The target is a bacterial DUF5615 domain-containing protein. Its binding site lies near the C-terminal end of the sequence, where a helix leads through a loop into a strand.

Target sequence: MKVLFDQGTPVPLRSHISSHHVATAYELGWATLKNGELLTAAEKDGFEVLVTTDTNLRYQQNLTQRKIALVVLGTTSWPRIQKNIKAIVTAIDLATPNSYQSVSIN

The binder is a nanobody, numbered sequentially along its chain, and it starts as: EVQLVESGGGLVQPGRSLTLSCAASGFTVSSYAMGWYRQAPGKQRELVAAIRGDGPYYADSVKGRFTISRDNAKNSIYLQMNSLRPEDTALYYCARRDPYSSSMDFVWGQGTQVTVSS

In silico complex, binder last:
Amino acid sequence: MKVLFDQGTPVPLRSHISSHHVATAYELGWATLKNGELLTAAEKDGFEVLVTTDTNLRYQQNLTQRKIALVVLGTTSWPRIQKNIKAIVTAIDLATPNSYQSVSIN
Amino acid sequence: EVQLVESGGGLVQPGRSLTLSCAASGFTVSSYAMGWYRQAPGKQRELVAAIRGDGPYYADSVKGRFTISRDNAKNSIYLQMNSLRPEDTALYYCARRDPYSSSMDFVWGQGTQVTVSS
């Protein structure tokens, strides 16, 4: 799948999802896009999954009309994310069009 | 033919428990990533729990209350739902995905309704 990391998503996570094509918002010149703009650009460029740490995104945007899947991490802490890699990879692998997934991170 | 059949849904009071079952045919559940999804009217479909290899996944909203399990002998997966809340009300689907496929190619069941209301 084609997977986008927003600015809040730790880049080291990329090395653990090598079965997918991963890009960051920074790499694509999208670092300053607001959430609605980011989602529109991501869908237009064929991204299937957005990985984000913004737990409020689904309340700020009408996602029911978008095909991009959302995988939400509840923290920006790399040490905590690193301890939950298997769950995060599983959530990305099982993303469906228009799905929402909030990964439980201890 | 590849099929998934969910059962075990119903109307229950808050705080009670239900067990959902998903019987698979035409493939071996242990060879695929298997998941429970739910969708309430007007909401996105949510991945609730999944099992891939030996490691389960849970959505943050259900962790500690729901347990996914796999029975290879019955070629089935289960969702034990404890401490049910009104916000758990949804149509629950079982699905499978080949974890090595580059496409979003899923097989879905028909769904089973869970309603949590006093």

All structures and binding changes here come from a prediction model's assessment of each interface, not from measurement. At the start, the nanobody's framework and its CDR loops meet the target's helix around T90, D93 and L94, the loop around T96, and the strand from Q101 to V103. Each mutant is compared with the parent sequence, meaning the best design so far, which stays in place unless a mutant improves on it.

The first mutant combines A50L and A59D in CDR2. Binder A50 grazes target T90 and L94, while A59 grazes target S102 and S104. The pair is computed to be unfavorable, and the model cannot place the mutant with confidence. Larger side chains may crowd the interface, though either substitution could be responsible.

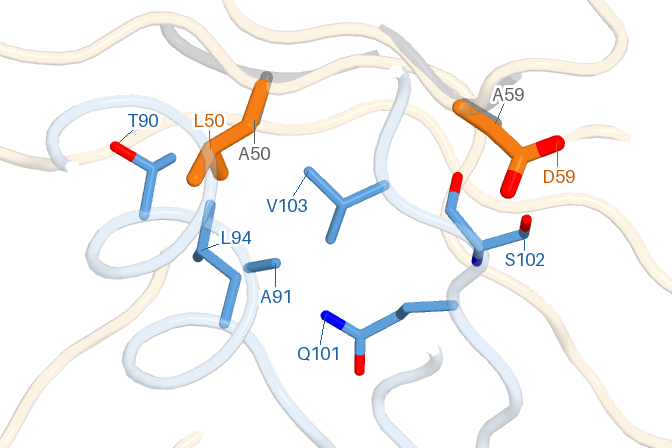
A50L and A59D are overlaid on the parent's pose near target T90, L94 and S102, with old side chains in gray, new ones in orange and target residues in blue. Dashes in these pictures mark polar contacts in a single prediction; the text counts only contacts that most of the models share.

G55T replaces a CDR2 glycine that has no lasting contact with the target. By the model, this mutant is less likely to bind, and its placement is uncertain. Contacts do not explain the result, but glycine may allow a loop shape that the branched threonine resists.

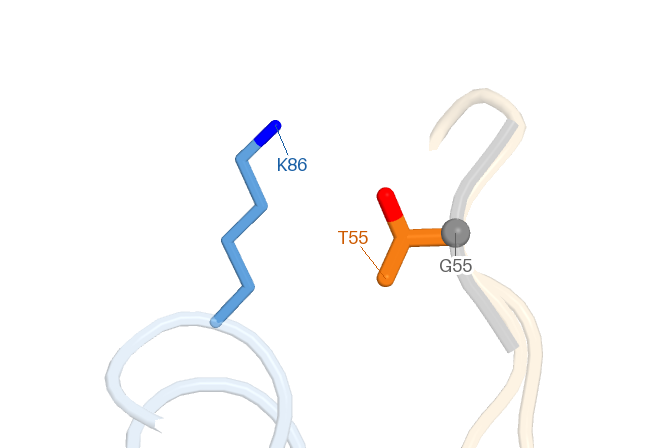
G55T is shown with target K86.

Y57L and A59K are made together. Binder Y57 rests against target A87, T90, A91 and V103 and hydrogen bonds to the backbone of target S102, whereas A59 only brushes the surface. The computed effect is unfavorable. No reliable complex emerges, so the loss of the tyrosine cannot be separated from the arrival of a long, charged lysine.

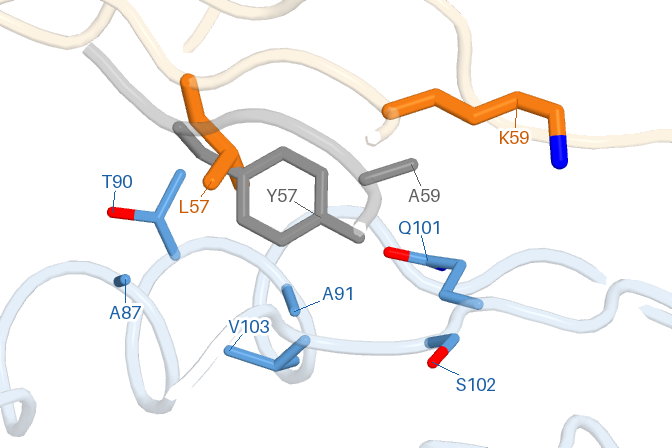
Y57L and A59K are shown with target A87, T90, A91, S102 and V103.

In CDR3, R97H replaces an arginine that lies against target D93 and L94 and hydrogen bonds to the D93 backbone. The model finds this mutant more likely to bind. Histidine keeps the L94 contact and binder Q44 gains packing against target N98, while binder A33, Y57 and K63 lose some packing. The compact ring may fit these surroundings more easily, although the contacts offer no clear explanation. R97H enters the parent sequence.

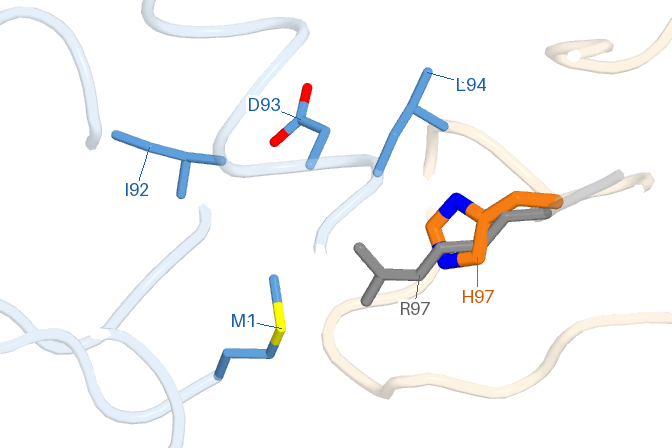
R97H is shown with target M1, I92, D93 and L94.

A33P changes a CDR1 alanine that now only skims target L94. The substitution is computed to be strongly unfavorable and leaves no dependable pose. Proline restricts the backbone and removes an amide hydrogen, which this particular parent may accommodate poorly.

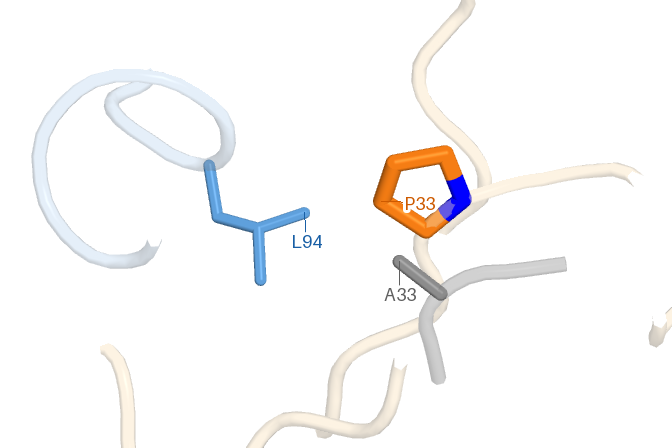
A33P is shown beside target L94.

M104R alters a CDR3 methionine nestled among target M1, E48, A95, T96 and P97. The predicted likelihood of binding is essentially unchanged. Arginine keeps the M1 contact and hydrogen bonds to the backbone of target D93 and A95, so new polar contacts plausibly offset the lost packing. The parent sequence keeps its methionine.

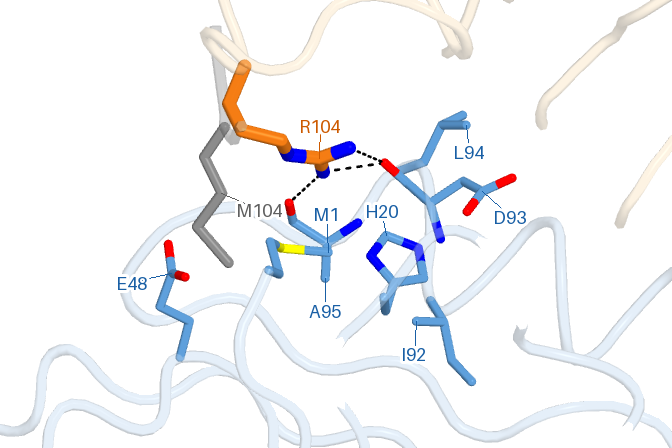
M104R is shown with target M1, E48, D93 and A95.

The next mutant pairs Y57D with S102P. Binder Y57 covers target A87, T90 and A91, and binder S102 shares a backbone hydrogen bond with target M1. Binding becomes much less likely by the model, which settles on no clear arrangement. Aspartate puts a charge where a ring packed, and proline cannot donate a backbone hydrogen bond, so either could be costly.

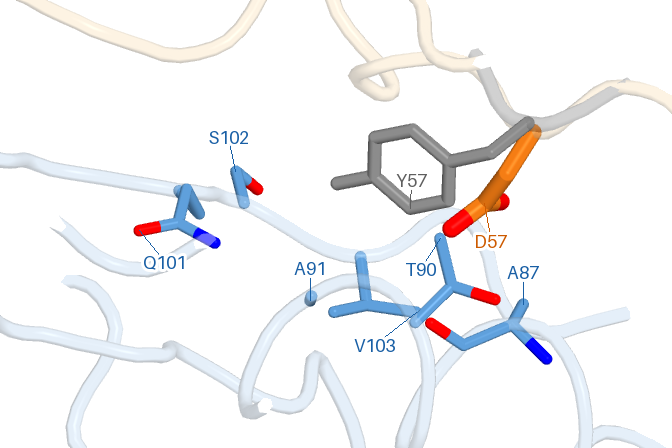
Y57D is overlaid on the parent's pose near target A87, T90 and A91.

P56I replaces a CDR2 proline with no consistent target contact. This change is computed to be favorable. Isoleucine lightly touches target A87 and T90, and binder A33 and Y37 gain packing against target L94. Binder Q44 gains a hydrogen bond to target N98 but leaves target L63, and both Q44 and R45 lose contact with target Y100. Since the isoleucine itself touches so little, a less constrained CDR2 may be letting the nanobody settle toward the helix. P56I joins R97H in the parent sequence.

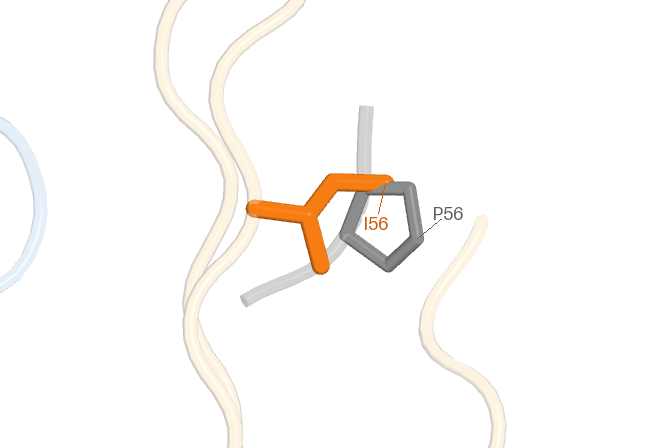
P56I is shown with no target residue near enough to be drawn.

Y57L is now made alone, removing a ring that contacts target T90, A91, Q101 and V103. The model rates the mutant far less likely to bind and cannot dock it convincingly. Hydrophobicity alone seems insufficient here, perhaps because leucine lacks the reach, flat face and hydroxyl with which tyrosine spans helix and strand.

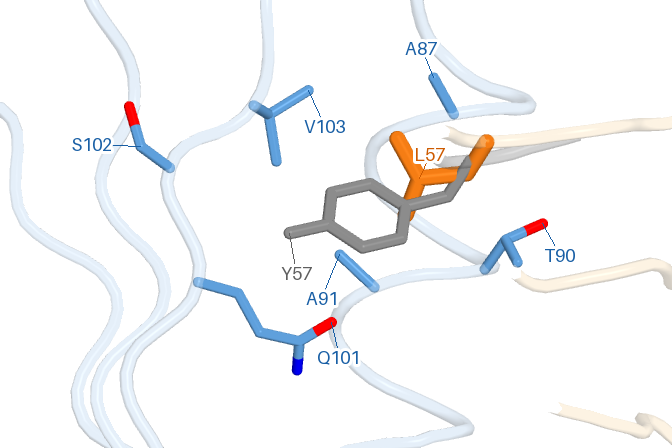
Y57L is shown with target T90, A91, Q101 and V103.

P99F and M104A both change CDR3. The backbone of binder P99 hydrogen bonds to target S19, and M104 sits against target M1, E48, T96 and P97. Together the substitutions are computed to be highly unfavorable, with no trustworthy pose. Alanine is probably too short to replace methionine's packing, but phenylalanine could also reshape the loop.

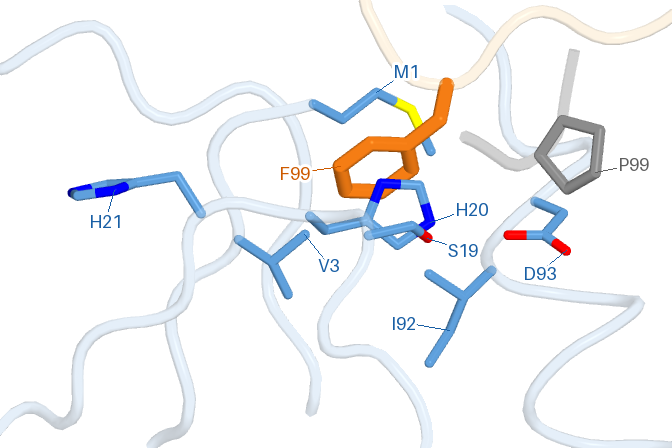
P99F is overlaid on the parent's pose near target M1, S19, H20 and D93.

Y100F removes only the hydroxyl from binder Y100, which makes glancing contact with target S19. By the model, the mutant is much less likely to bind, and its position is unresolved. So faint a contact does not account for the loss; the hydroxyl might help organize CDR3 itself.

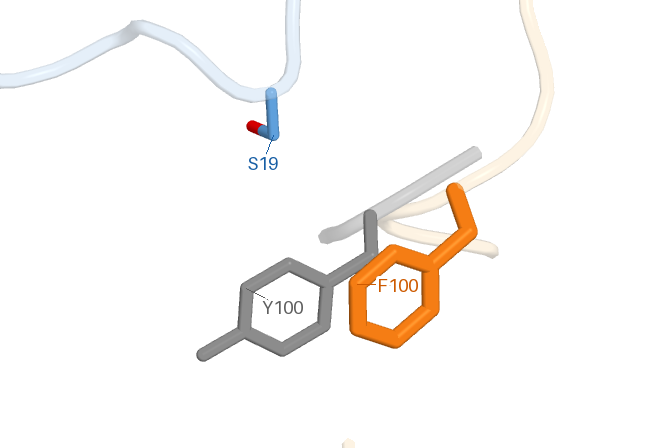
Y100F is overlaid on the parent's pose beside target S19.

S103G and M104D change neighboring residues. Binder S103 brushes target M1, while M104 lies against target M1, E48, T96 and P97. The computed effect is strongly unfavorable. Neither new residue holds a contact, binder R52 loses its packing against target V89 and T90, and binder P99 loses its bond to target S19. A short acid may be repelled by target E48, and glycine may loosen the loop.

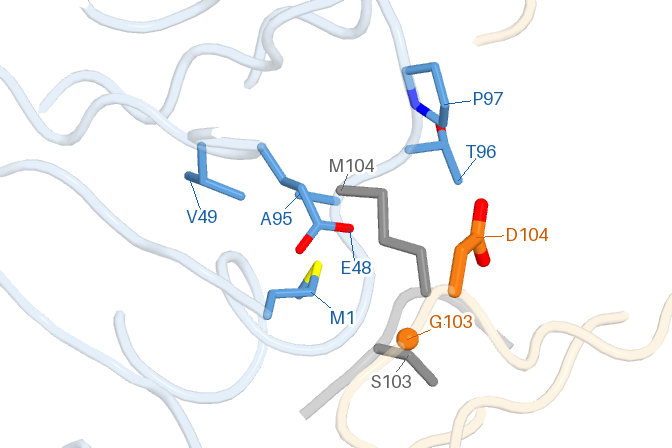
S103G and M104D are shown with target M1, E48, T96 and P97.

R52P is combined with Y100F. Binder R52 runs along target V89, T90 and D93 and forms a salt bridge with D93, while binder Y100 grazes target S19. The model makes binding far less likely and gives no firm placement. Proline cannot supply the salt bridge, but Y100F alone was already very unfavorable in the model, so the cost of R52P is unknown.

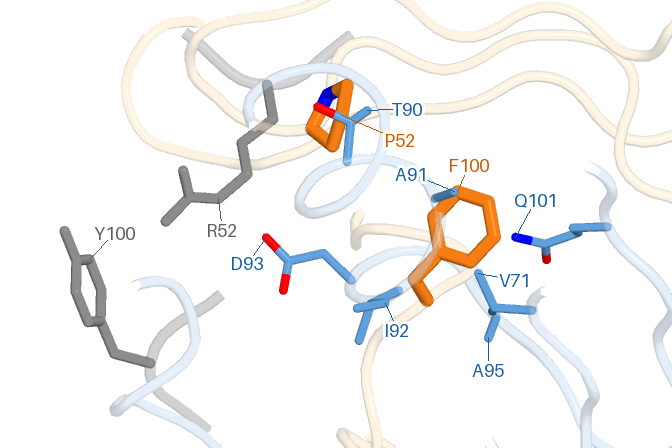
R52P and Y100F are overlaid on the parent's pose near target T90, A91 and D93.

The next mutant carries A33P and the reversion H97R. In the parent, binder A33 touches target L94, and H97 hydrogen bonds to the backbone of target D93. The combination is computed to be favorable. Proline packs against both D93 and L94, while arginine keeps the backbone bond and adds packing and a salt bridge to D93. Binder Y57 regains its bond to the target S102 backbone and M104 its contact with target A95, although CDR3 loses its backbone bonds to target S19 and M1.

Earlier predictions went against proline at 33 and preferred histidine at 97, so context evidently matters. The new residues may cooperate around target D93, or they may depend on binder I56, which was absent then. Both substitutions pass into the parent sequence.

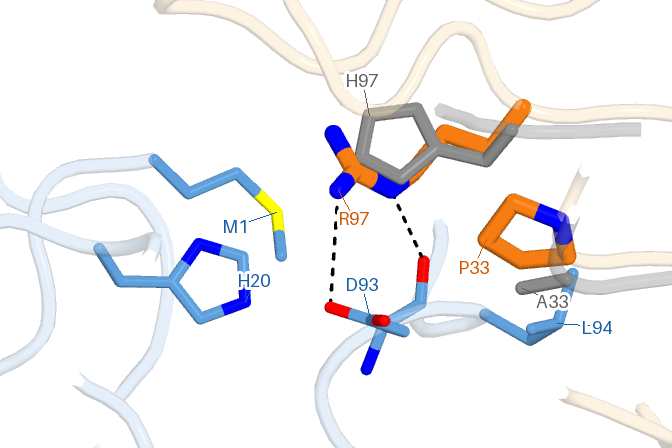
A33P and H97R are shown with target M1, H20, D93 and L94.

R52N and R97N replace the binder arginines that each form a salt bridge with target D93. This mutant is much less likely to bind, according to the model, and has no well-defined pose. Short, neutral asparagines probably cannot hold the aspartate in the same way, though the share of each substitution is unknown.

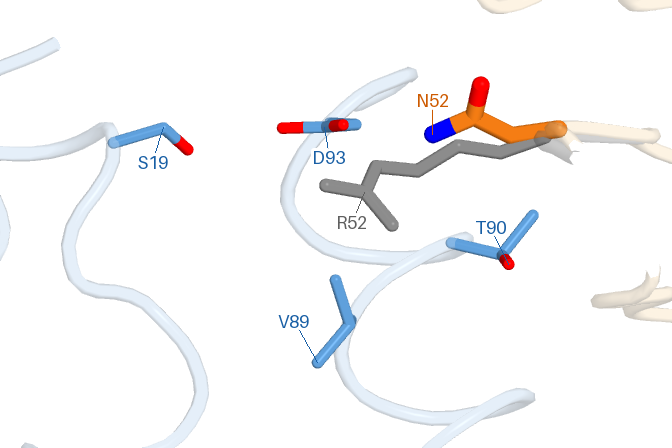
R52N is overlaid on the parent's pose near target V89, T90 and D93.

R97Y changes only the CDR3 arginine, which engages both the backbone and the carboxylate of target D93. It is computed to be very unfavorable, and the complex cannot be modelled reliably. Tyrosine has neither arginine's charge nor histidine's small size, which may explain why it suits this position less than either.

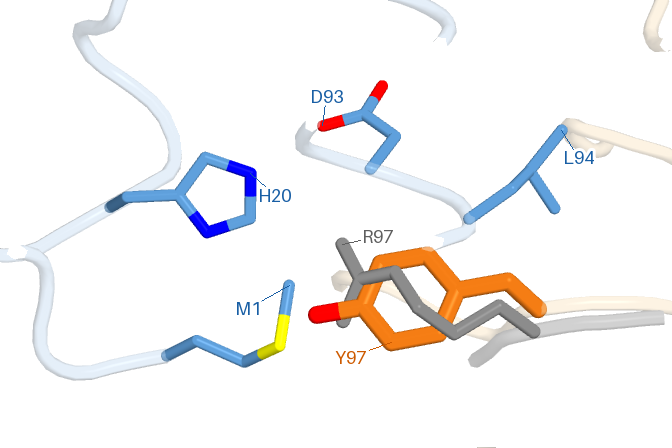
R97Y is shown with target M1, H20, D93 and L94.

P33N replaces the binder proline lying against target D93 and L94. The modelled likelihood of binding falls sharply. Asparagine still touches L94 and hydrogen bonds to D93, but binder M104 loses target A95, and binder Q44 picks up contacts with target L63, T64 and N98. These changes suggest a shifted nanobody, in which added hydrogen bonds do not make up for proline's rigid, nonpolar fit.

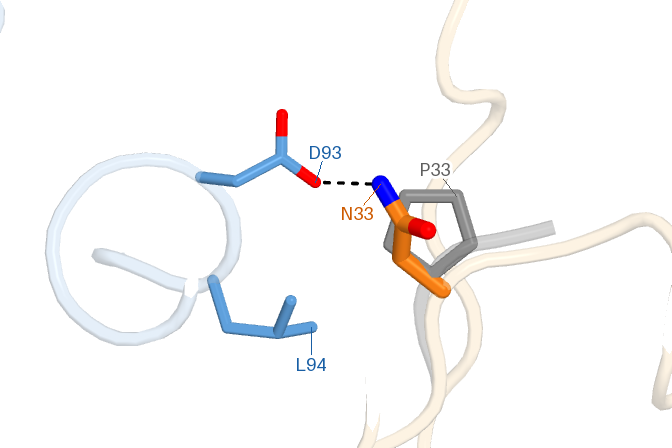
P33N is shown with target D93 and L94.

D54I replaces a CDR2 aspartate that rests against target K86 and forms a salt bridge with it. The model finds the substitution strongly unfavorable. Isoleucine still touches K86 but cannot pair with its charge. Binder R52 also loses contact with target V89, and R97 loses its salt bridge to target D93, suggesting that the K86 pairing helps align the binder along the helix.

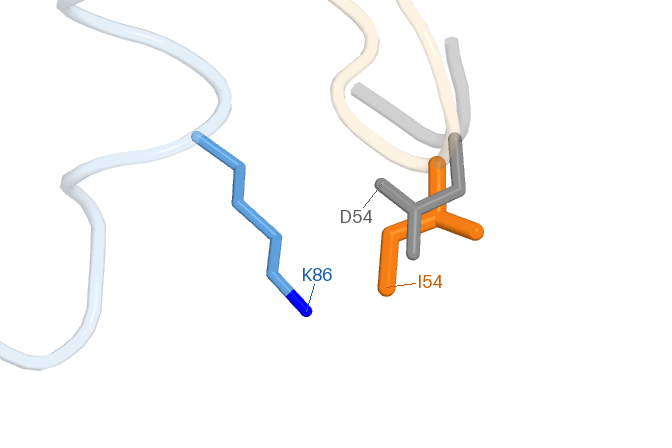
D54I is shown beside target K86.

I51N and Y57Q are made together. Binder I51 just reaches target T90, while Y57 covers target T90, A91 and V103 and bonds to the target S102 backbone. By the model, binding is far less likely, and no convincing pose is found. Glutamine may be a poor substitute for the ring, and asparagine may disturb a position that usually faces the nanobody's core.

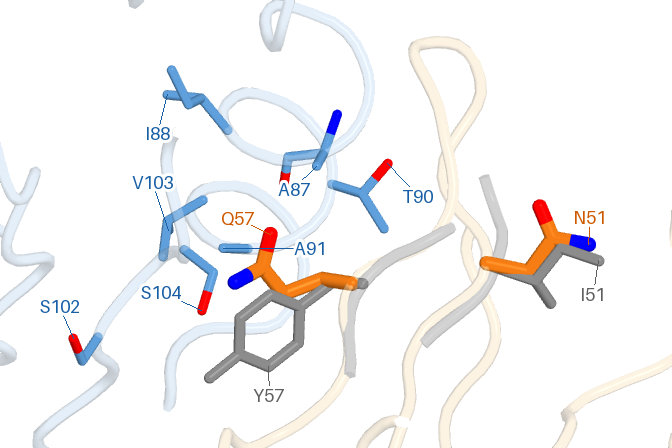
I51N and Y57Q are overlaid on the parent's pose near target T90, A91, S102 and V103.

The best design overall differs from the start by A33P and P56I, with position 97 back to arginine. By the model, it is far more likely to bind than the starting nanobody, although its interface is predicted with only moderate confidence.

Final sequence: EVQLVESGGGLVQPGRSLTLSCAASGFTVSSYPMGWYRQAPGKQRELVAAIRGDGIYYADSVKGRFTISRDNAKNSIYLQMNSLRPEDTALYYCARRDPYSSSMDFVWGQGTQVTVSS

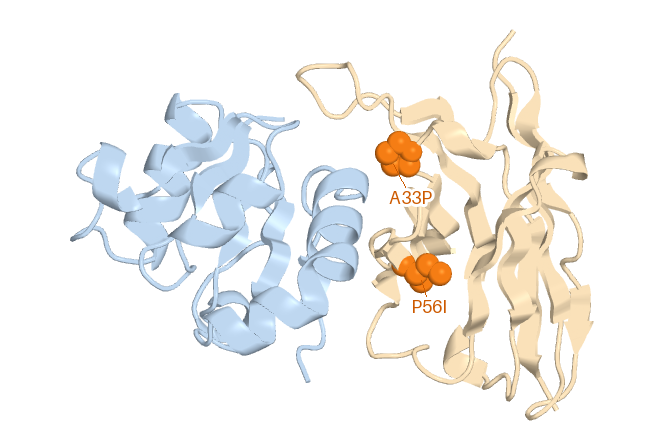
The whole final complex is shown with the target in pale blue, the binder in pale orange, and the side chains from A33P and P56I as orange spheres.

For this target, the predictions favor a binder that matches the charges on the helix and covers the nonpolar surface beside them. Binder R52 and R97 pair with target D93, and binder D54 pairs with target K86. Binder P33, L47, A50 and F106 surround target L94, while Y37, F106 and W108 cover target T96. Proline at 33 is favored only in the design that also has I56 and R97. Binder position 57 appears to need tyrosine to span helix and strand, and position 104 a long side chain, with methionine and arginine doing about equally well.

The predictions also favor isoleucine over proline at binder position 56, and keeping binder G55 and Y100, although all of these touch the target little or not at all. They argue against removing the charged partners of target D93 and K86, against shorter or acidic side chains at binder positions 57 and 104, and against assuming that a substitution will behave the same way in every parent sequence.